Substitutions in a minibinder against a Hyphomicrobiales toxin

Target, a Hyphomicrobiales toxin (possibly one domain of it): MDIRWSDEKNDLLKLKFGFGFERIIIALSDGKLLSDRHHVNEERYPHQRQLIIEIEAYAFVVPYVETEDGIFLKTFFPSRKATRDYLKGEAP

Starting binder: GMSKKELRELKKMLKELAEEAEEELEEDEDDDELDDLYNNLLTAASNLDDAVDEGNEEKIEEAAKDVRQARKKAKAALKKSRARRRARKAAQ

In silico complex, binder last:
């Protein structure tokens, strides 16, 4: 299974966050995958999924699509809601 | 079809709104609606990028419509979040 991404997008994420998709790969190999879920708006986006990844005690949402050979990571962003729901275990 | 100028303007407005939502989401308060709509906004933006890369004009028009809808909802939620935060601050 291949994990791929856009190099252009990765460069933008590195500028914004100080790290790119490579950090997501490290987190996956470190067992920091908290969830692999349908998009929060599944009715609107039934073909997109989201990895929820822990990085330094904070949850990042990583939208992705399945490809013939694996998955393609589209972007990532931190989420206060995901941190609460998946790391702190406090359901509202 | 959408012109290159129209696409460039839509992406600029999208980037600006995403940055505003990110700033509001960094405030020390939970806003699940804004978080979900920010997620939708970034998803719609990514779908537009994919459609443009494919060169499929019908998909570009559909993705642009989705982006405009996602922007409208996120903008309304952002306004609500700012008003709630301002009202809370004024009550202190």
């Amino acid at each position: 299974m291949d994990i791929r991404w856009s190099d252009e997008k990765n460069d933008l994420l590195k500028l914004k966050f100080g790290f790119g998709f490579e950090r997501i790969i490290i987190a996956l190999s470190d067992g920091k995958l908290l969830s692999d879920r349908h998009h929060v708006n599944e009715e609107r986006y039934p073909h997109q999924r989201q990895l929820i990844i822990e990085i330094e005690a904070y949850a990042f949402v990583v939208p992705y699509v399945e490809t013939e050979d694996g998955i393609f990571l589209k972007t990532f962003f931190p989420s206060r809601k995901a941190t609460r729901d998946y790391l702190k275990g406090e359901a509202p | 079809g959408m012109s290159k100028k129209e696409l460039r303007e839509l992406k600029k407005m999208l980037k600006e709104l995403a940055e505003e939502a990110e700033e509001e989401l960094e405030e020390d308060e939970d806003d699940d609606e804004l978080d979900d709509l920010y997620n939708n906004l970034l998803t719609a933006a990514s779908n537009l990028d994919d459609a443009v890369d494919e060169g499929n004009e019908e998909k570009i028009e559909e993705a642009a419509k989705d982006v405009r809808q996602a922007r409208k909802k996120a903008k309304a939620a952002l306004k609500k979040s700012r008003a709630r935060r301002r009202a809370r601050k004024a009550a202190q």

All structures and binding outcomes here are computed predictions, with no measurements behind them.

1. The predicted binding outcome for N40L and S46D, compared with the starting binder, is a loss. Both sit on binder helix 2. L40 keeps the packing on target Y45 and adds N41, while D46 turns a hydrogen bond with target K74 into salt bridges with K9 and K74. However, binder N39 loses its hydrogen bond to target H39, and binder D66 lets go of target Y45, which may outweigh those additions.

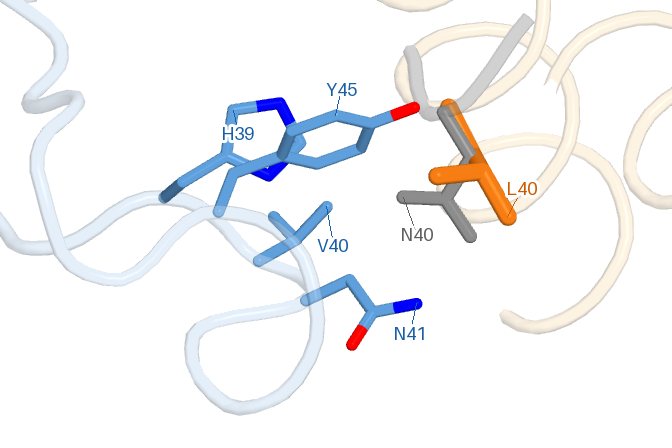
N40L near target H39, N41 and Y45, with the old side chain gray, the new one orange and target residues blue. These views use one predicted model apiece and draw its polar contacts as dashes; only those that persist from model to model count as bonds in the text.

2. Mutant L25E, N39I, T43H; predicted target binding is greatly diminished. No reliable pose emerges. L25, on helix 1, only grazes target R80, but binder N39 and T43 both hydrogen-bond to target H39 and pack against nearby aromatic rings. Isoleucine's side chain cannot hydrogen-bond and histidine is bulkier than threonine, so either could upset this patch.

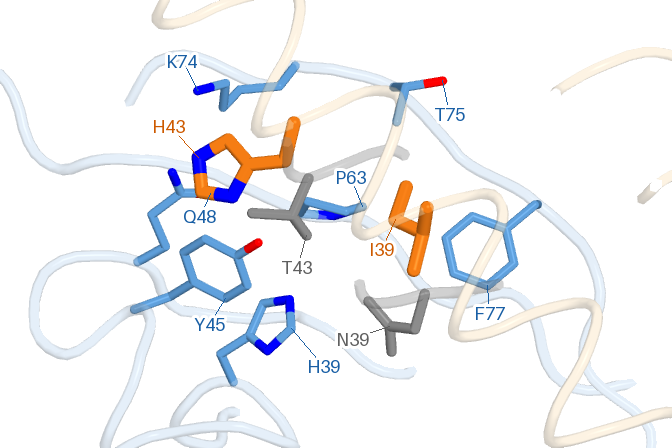
N39I and T43H laid onto the earlier design's pose, near target H39, Y45 and F77.

3. Next comes D36Q with D66L. Predicted call: sharply reduces binding. The model cannot place this mutant with confidence. The substitutions remove the charges that pair D36, on helix 2, with target K81 and D66, on helix 3, with target R44. Losing both anchors together may be too much.

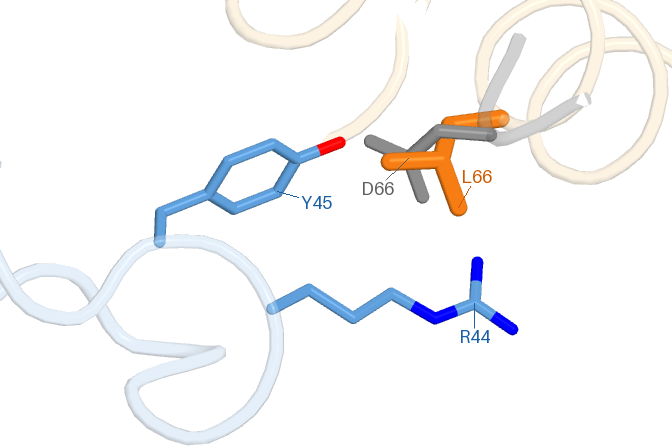
D66L beside target R44 and Y45.

4. The predicted binding outcome for N40D and S46A, against the running best, is a gain. D40 still packs on target Y45 and now hydrogen-bonds to N41. A46 gives up serine's hydrogen bond to nestle against target K74 and T75. Elsewhere, binder D49 pairs with target K9, though E27 loses a backbone hydrogen bond to target R80 and D53 nears the like-charged target E8. Either substitution could be responsible, and both are carried forward.

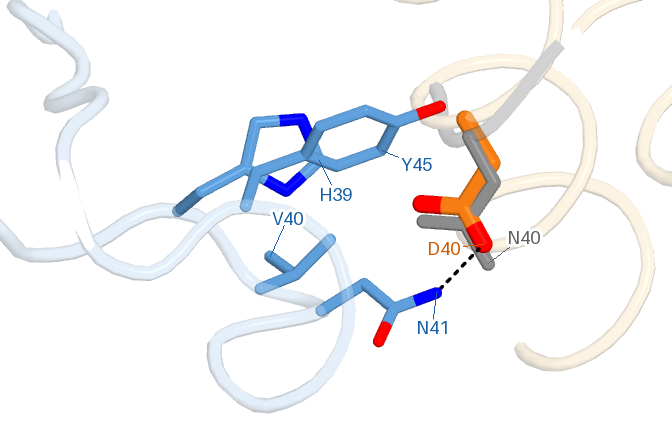
N40D among target H39, V40, N41 and Y45.

5. Mutant D32N, D36N, D40P; modelled target binding is much diminished. No dependable pose is found. The asparagines neutralize the helix 2 acids that pair with target R84 and K81. Proline cannot keep D40's hydrogen bond to target N41 and tends to break helices, so charge and backbone shape are both plausible causes.

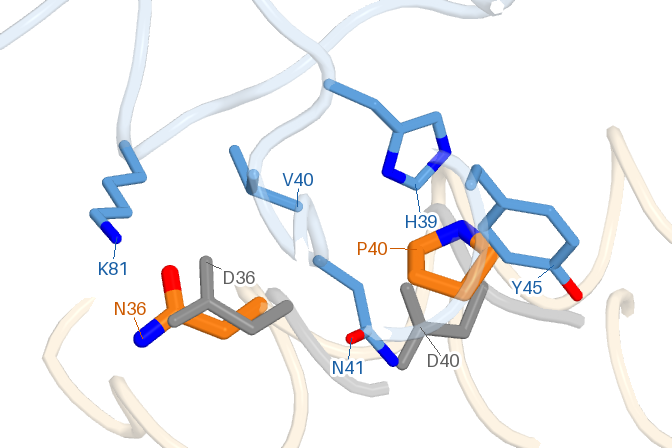
D40P and D36N laid onto the earlier design's pose, near target N41, Y45 and K81.

6. Next come K12R, D35E and N39H. Predicted call: enhances binding. Binder position 12 has no lasting target contact either way. The longer E35 trades a hydrogen bond with target S79 for bonds to the backbone of R80 and K81. Binder H39 gives up bonds to target H39 and Q50, packing on F77 and S79 and bonding to the P78 backbone. Gripping this stretch of main chain may steady helix 2. All three join the running best.

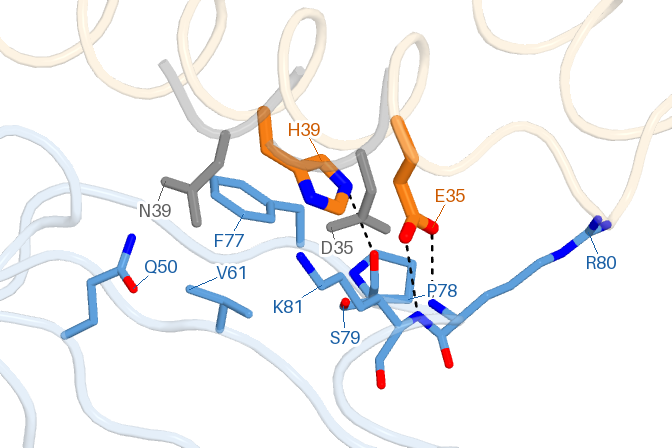
N39H and D35E alongside target F77, P78, S79, R80 and K81.

7. The expected binding outcome for E22P and D50E, relative to the running best, is a loss. P22 abandons the salt bridge to target K16 and may distort helix 1. On helix 2, E50 keeps the bridge to target K74 and reaches F72, while binder N47 stops packing on K74. The proline is the more obvious suspect, but is not tested alone.

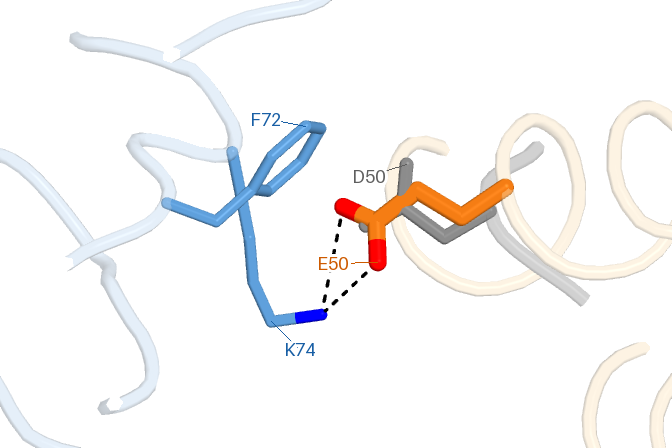
D50E beside target F72 and K74.

8. Mutant E26K, A44Q, D66I; predicted target binding is enhanced. Position 26, on helix 1, only brushes target R80 before and after. On helix 2, Q44 reaches a hydrogen bond with target Q48 that alanine cannot make. I66 keeps the packing on target Y45 but forfeits the polar links to R44 and Y45, so the new glutamine bond may be compensating. All three are kept.

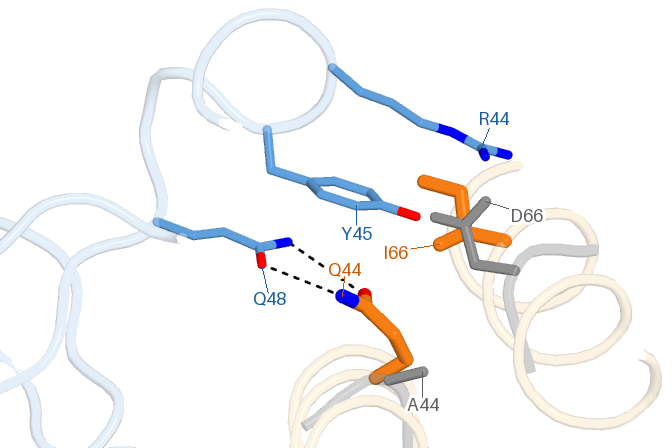
D66I and A44Q near target R44, Y45 and Q48.

9. Next come E35Y, D36E and H39Q. Predicted call: greatly reduces binding. The mutant has no convincing pose. It replaces both binder residues that hold the target backbone from P78 to K81 and lengthens the acid paired with K81. This region probably needs a precise fit as well as suitable charge.

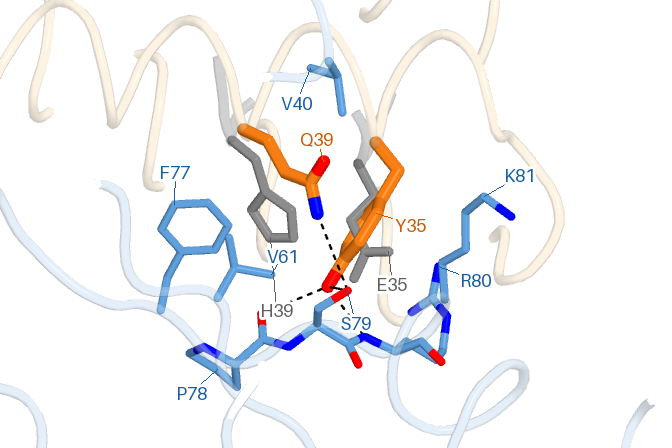
E35Y and H39Q by target F77, P78, S79, R80 and K81.

10. The computed binding outcome for Q44V, D49S and D50E, against the running best, is a loss. V44 packs on target Y45 but cannot hydrogen-bond to Q48, and S49 drops the salt bridge to target K9. E50 keeps its bridge to target K74 and packs on F72 and K74. The added packing apparently fails to repay the lost polar contacts.

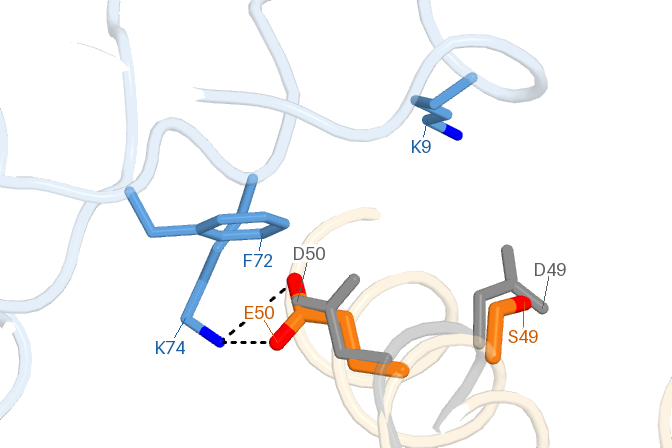
D50E and D49S near target K9, F72 and K74.

11. Mutant E22A, L25A, D50L; predicted target binding is strongly diminished. A22 loses the salt bridge to target K16, and A25 loses a backbone hydrogen bond to target R80. L50 packs on target F72 but cannot pair with K74. Binder D32 picks up a bridge to target R80, yet leaving those lysines without their acidic partners probably costs more.

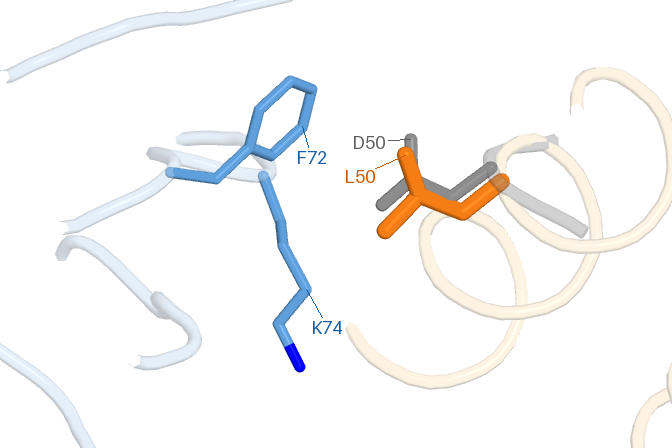
D50L beside target F72 and K74.

12. Next come A45S, I66D and K73N. Predicted call: enhances binding. Binder position 45 makes no stable target contact either way. On helix 3, the restored D66 regains its salt bridge with target R44 while still packing on Y45, and N73 removes a positive charge near that arginine. Binder D40 also settles against target H39 and Y45, though Q69 loses its hydrogen bond to R44. Better charge matching is a likely explanation, and all three are carried forward.

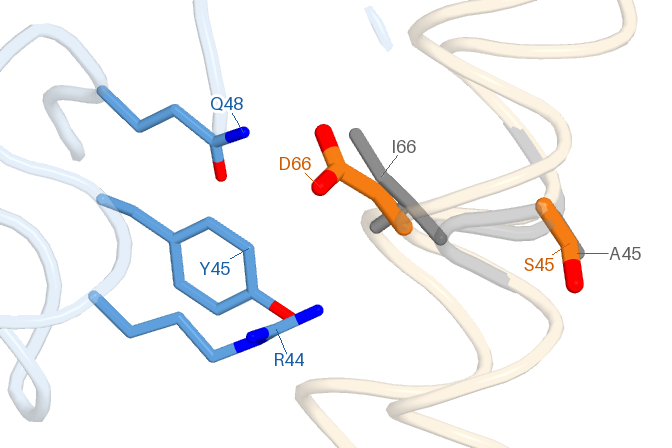
I66D and A45S near target R44, Y45 and Q48.

13. The predicted binding outcome for E35D, Q44A and N47I, compared with the running best, is a large loss. The shorter D35 no longer bonds to the backbone of target R80 and K81. A44 loses target Y45 and Q48, and I47 merely packs on target K74, where asparagine hydrogen-bonds. Binder H39 and D40 lose hydrogen bonds too, suggesting that much of helix 2 loosens.

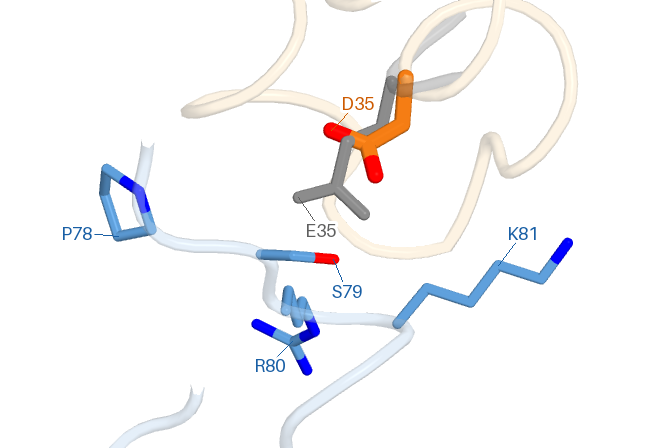
D35 replacing E35 beside target P78, S79, R80 and K81.

14. Mutant L42N, A46I, D66L; modelled target binding is severely diminished. No trustworthy pose results. N42 puts a polar group where leucine rests on target F77, and I46 may crowd target K74 and T75. L66 removes the bridge to target R44, but isoleucine is tolerated there in mutant 8, so that lost charge alone is an unlikely explanation.

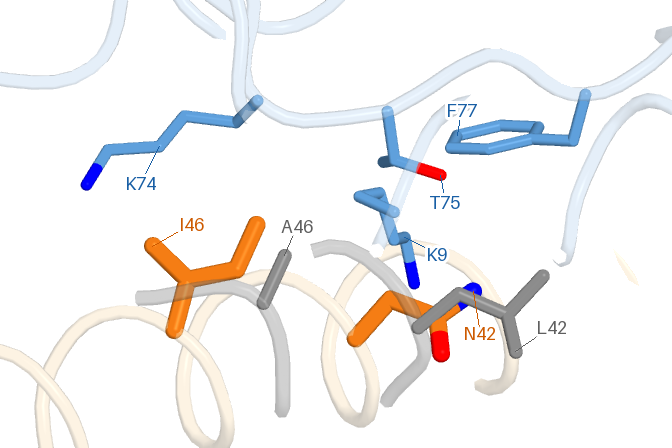
A46I and L42N near target K9, K74, T75 and F77.

15. Next comes E35Y with H39S. Predicted call: sharply reduces binding. Again the binder cannot be placed reliably. Tyrosine is a bulky stand-in for the glutamate that bonds to the backbone of target R80 and K81, and serine is probably too small to cover target F77. Binder D36 is untouched here, so changing this pair suffices for the predicted loss.

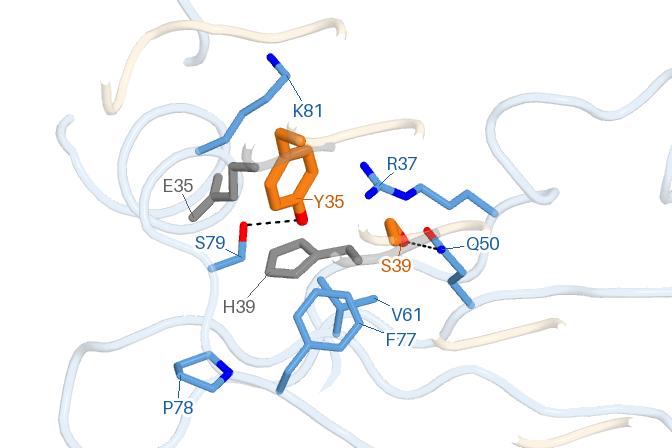
E35Y and H39S near target F77, P78, S79 and K81.

16. The expected binding outcome for E29D, N47D and D50E, relative to the running best, is a loss. D29, in a binder loop, packs on target R80, which glutamate only skims. D47 turns a hydrogen bond with target K74 into a salt bridge and bonds to Q48. E50 keeps its bridge but stops packing on K74, and binder D40 loses target Y45. These mixed changes do not clearly explain the result.

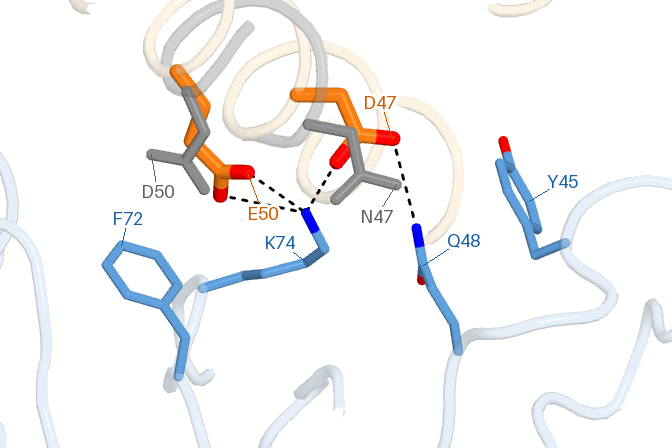
D50E and N47D near target Y45, Q48, F72 and K74.

17. Mutant D28Y, D31S, Q69M; predicted target binding is roughly preserved. In the binder loop, position 28 still only grazes target R80 and position 31 stays clear of the target. On helix 3, methionine packs on target R44 as glutamine does. These peripheral sites seem tolerant, and the running best is unchanged.

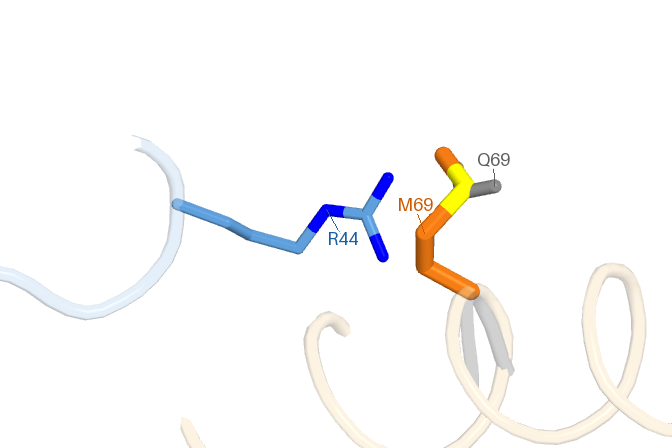
Q69M beside target R44.

18. Next come D28G, D30Y and H39Y. Predicted call: greatly reduces binding. In the loop, G28 stays marginal and Y30 gains packing on target R80. Y39 keeps target F77 and bonds to Q50 but loses S79 and the P78 backbone. Binder D40 also loses its bond to target Y45, and A46 leaves target T75, so the larger ring may displace helix 2.

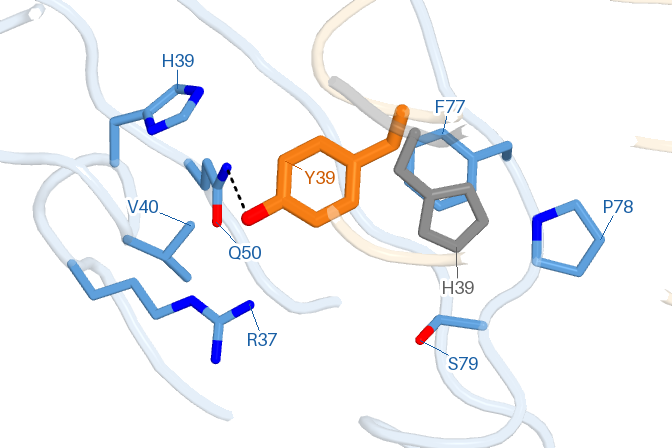
H39Y among target Q50, F77, P78 and S79.

The overall best is mutant 12, predicted to bind far better than the starting binder, in a confidently modelled complex. It carries K12R, E26K, D35E, N39H, N40D, A44Q, A45S, S46A and K73N.

Final binder: GMSKKELRELKRMLKELAEEAEEELKEDEDDDELEDLYHDLLTQSANLDDAVDEGNEEKIEEAAKDVRQARKNAKAALKKSRARRRARKAAQ

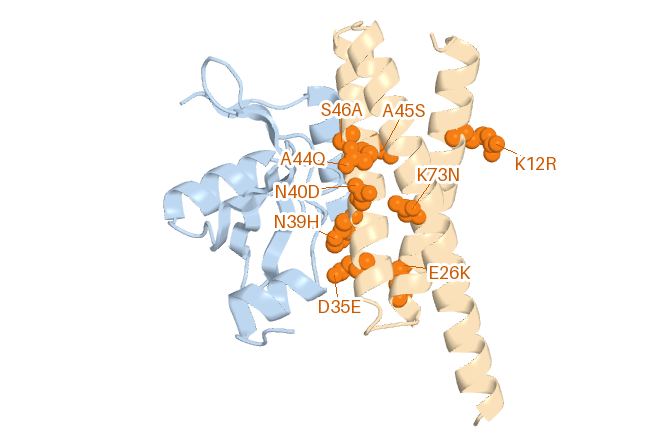
The whole final complex, with the target pale blue, the binder pale orange and side chains that differ from the start as orange spheres.

The predictions favor an interface carried by binder helix 2, with acids facing the target's basic residues: D32 with R84, D36 with K81, D49 with K9 and D50 with K74. Binder E22 on helix 1 and D66 on helix 3 add bridges to target K16 and R44, and a neutral residue at binder position 73 avoids repelling R44.

Shape appears to matter too. The favored binder has E35 and H39 holding the target backbone from P78 to K81, hydrophobic L42 on target F77, T43 on target P63 and a small A46 against target K74 and T75. Its polar D40, Q44 and N47 hydrogen-bond to target Y45, Q48 and K74, respectively.

The predictions argue against helix prolines, tyrosine at binder position 35 or 39, and trading helix 2's polar contacts for hydrophobic packing. Every mutant that alters D36 or D50 is predicted to bind worse, even with glutamate. Because substitutions always come in groups, these preferences are inferences about combinations, and none is established for a single residue.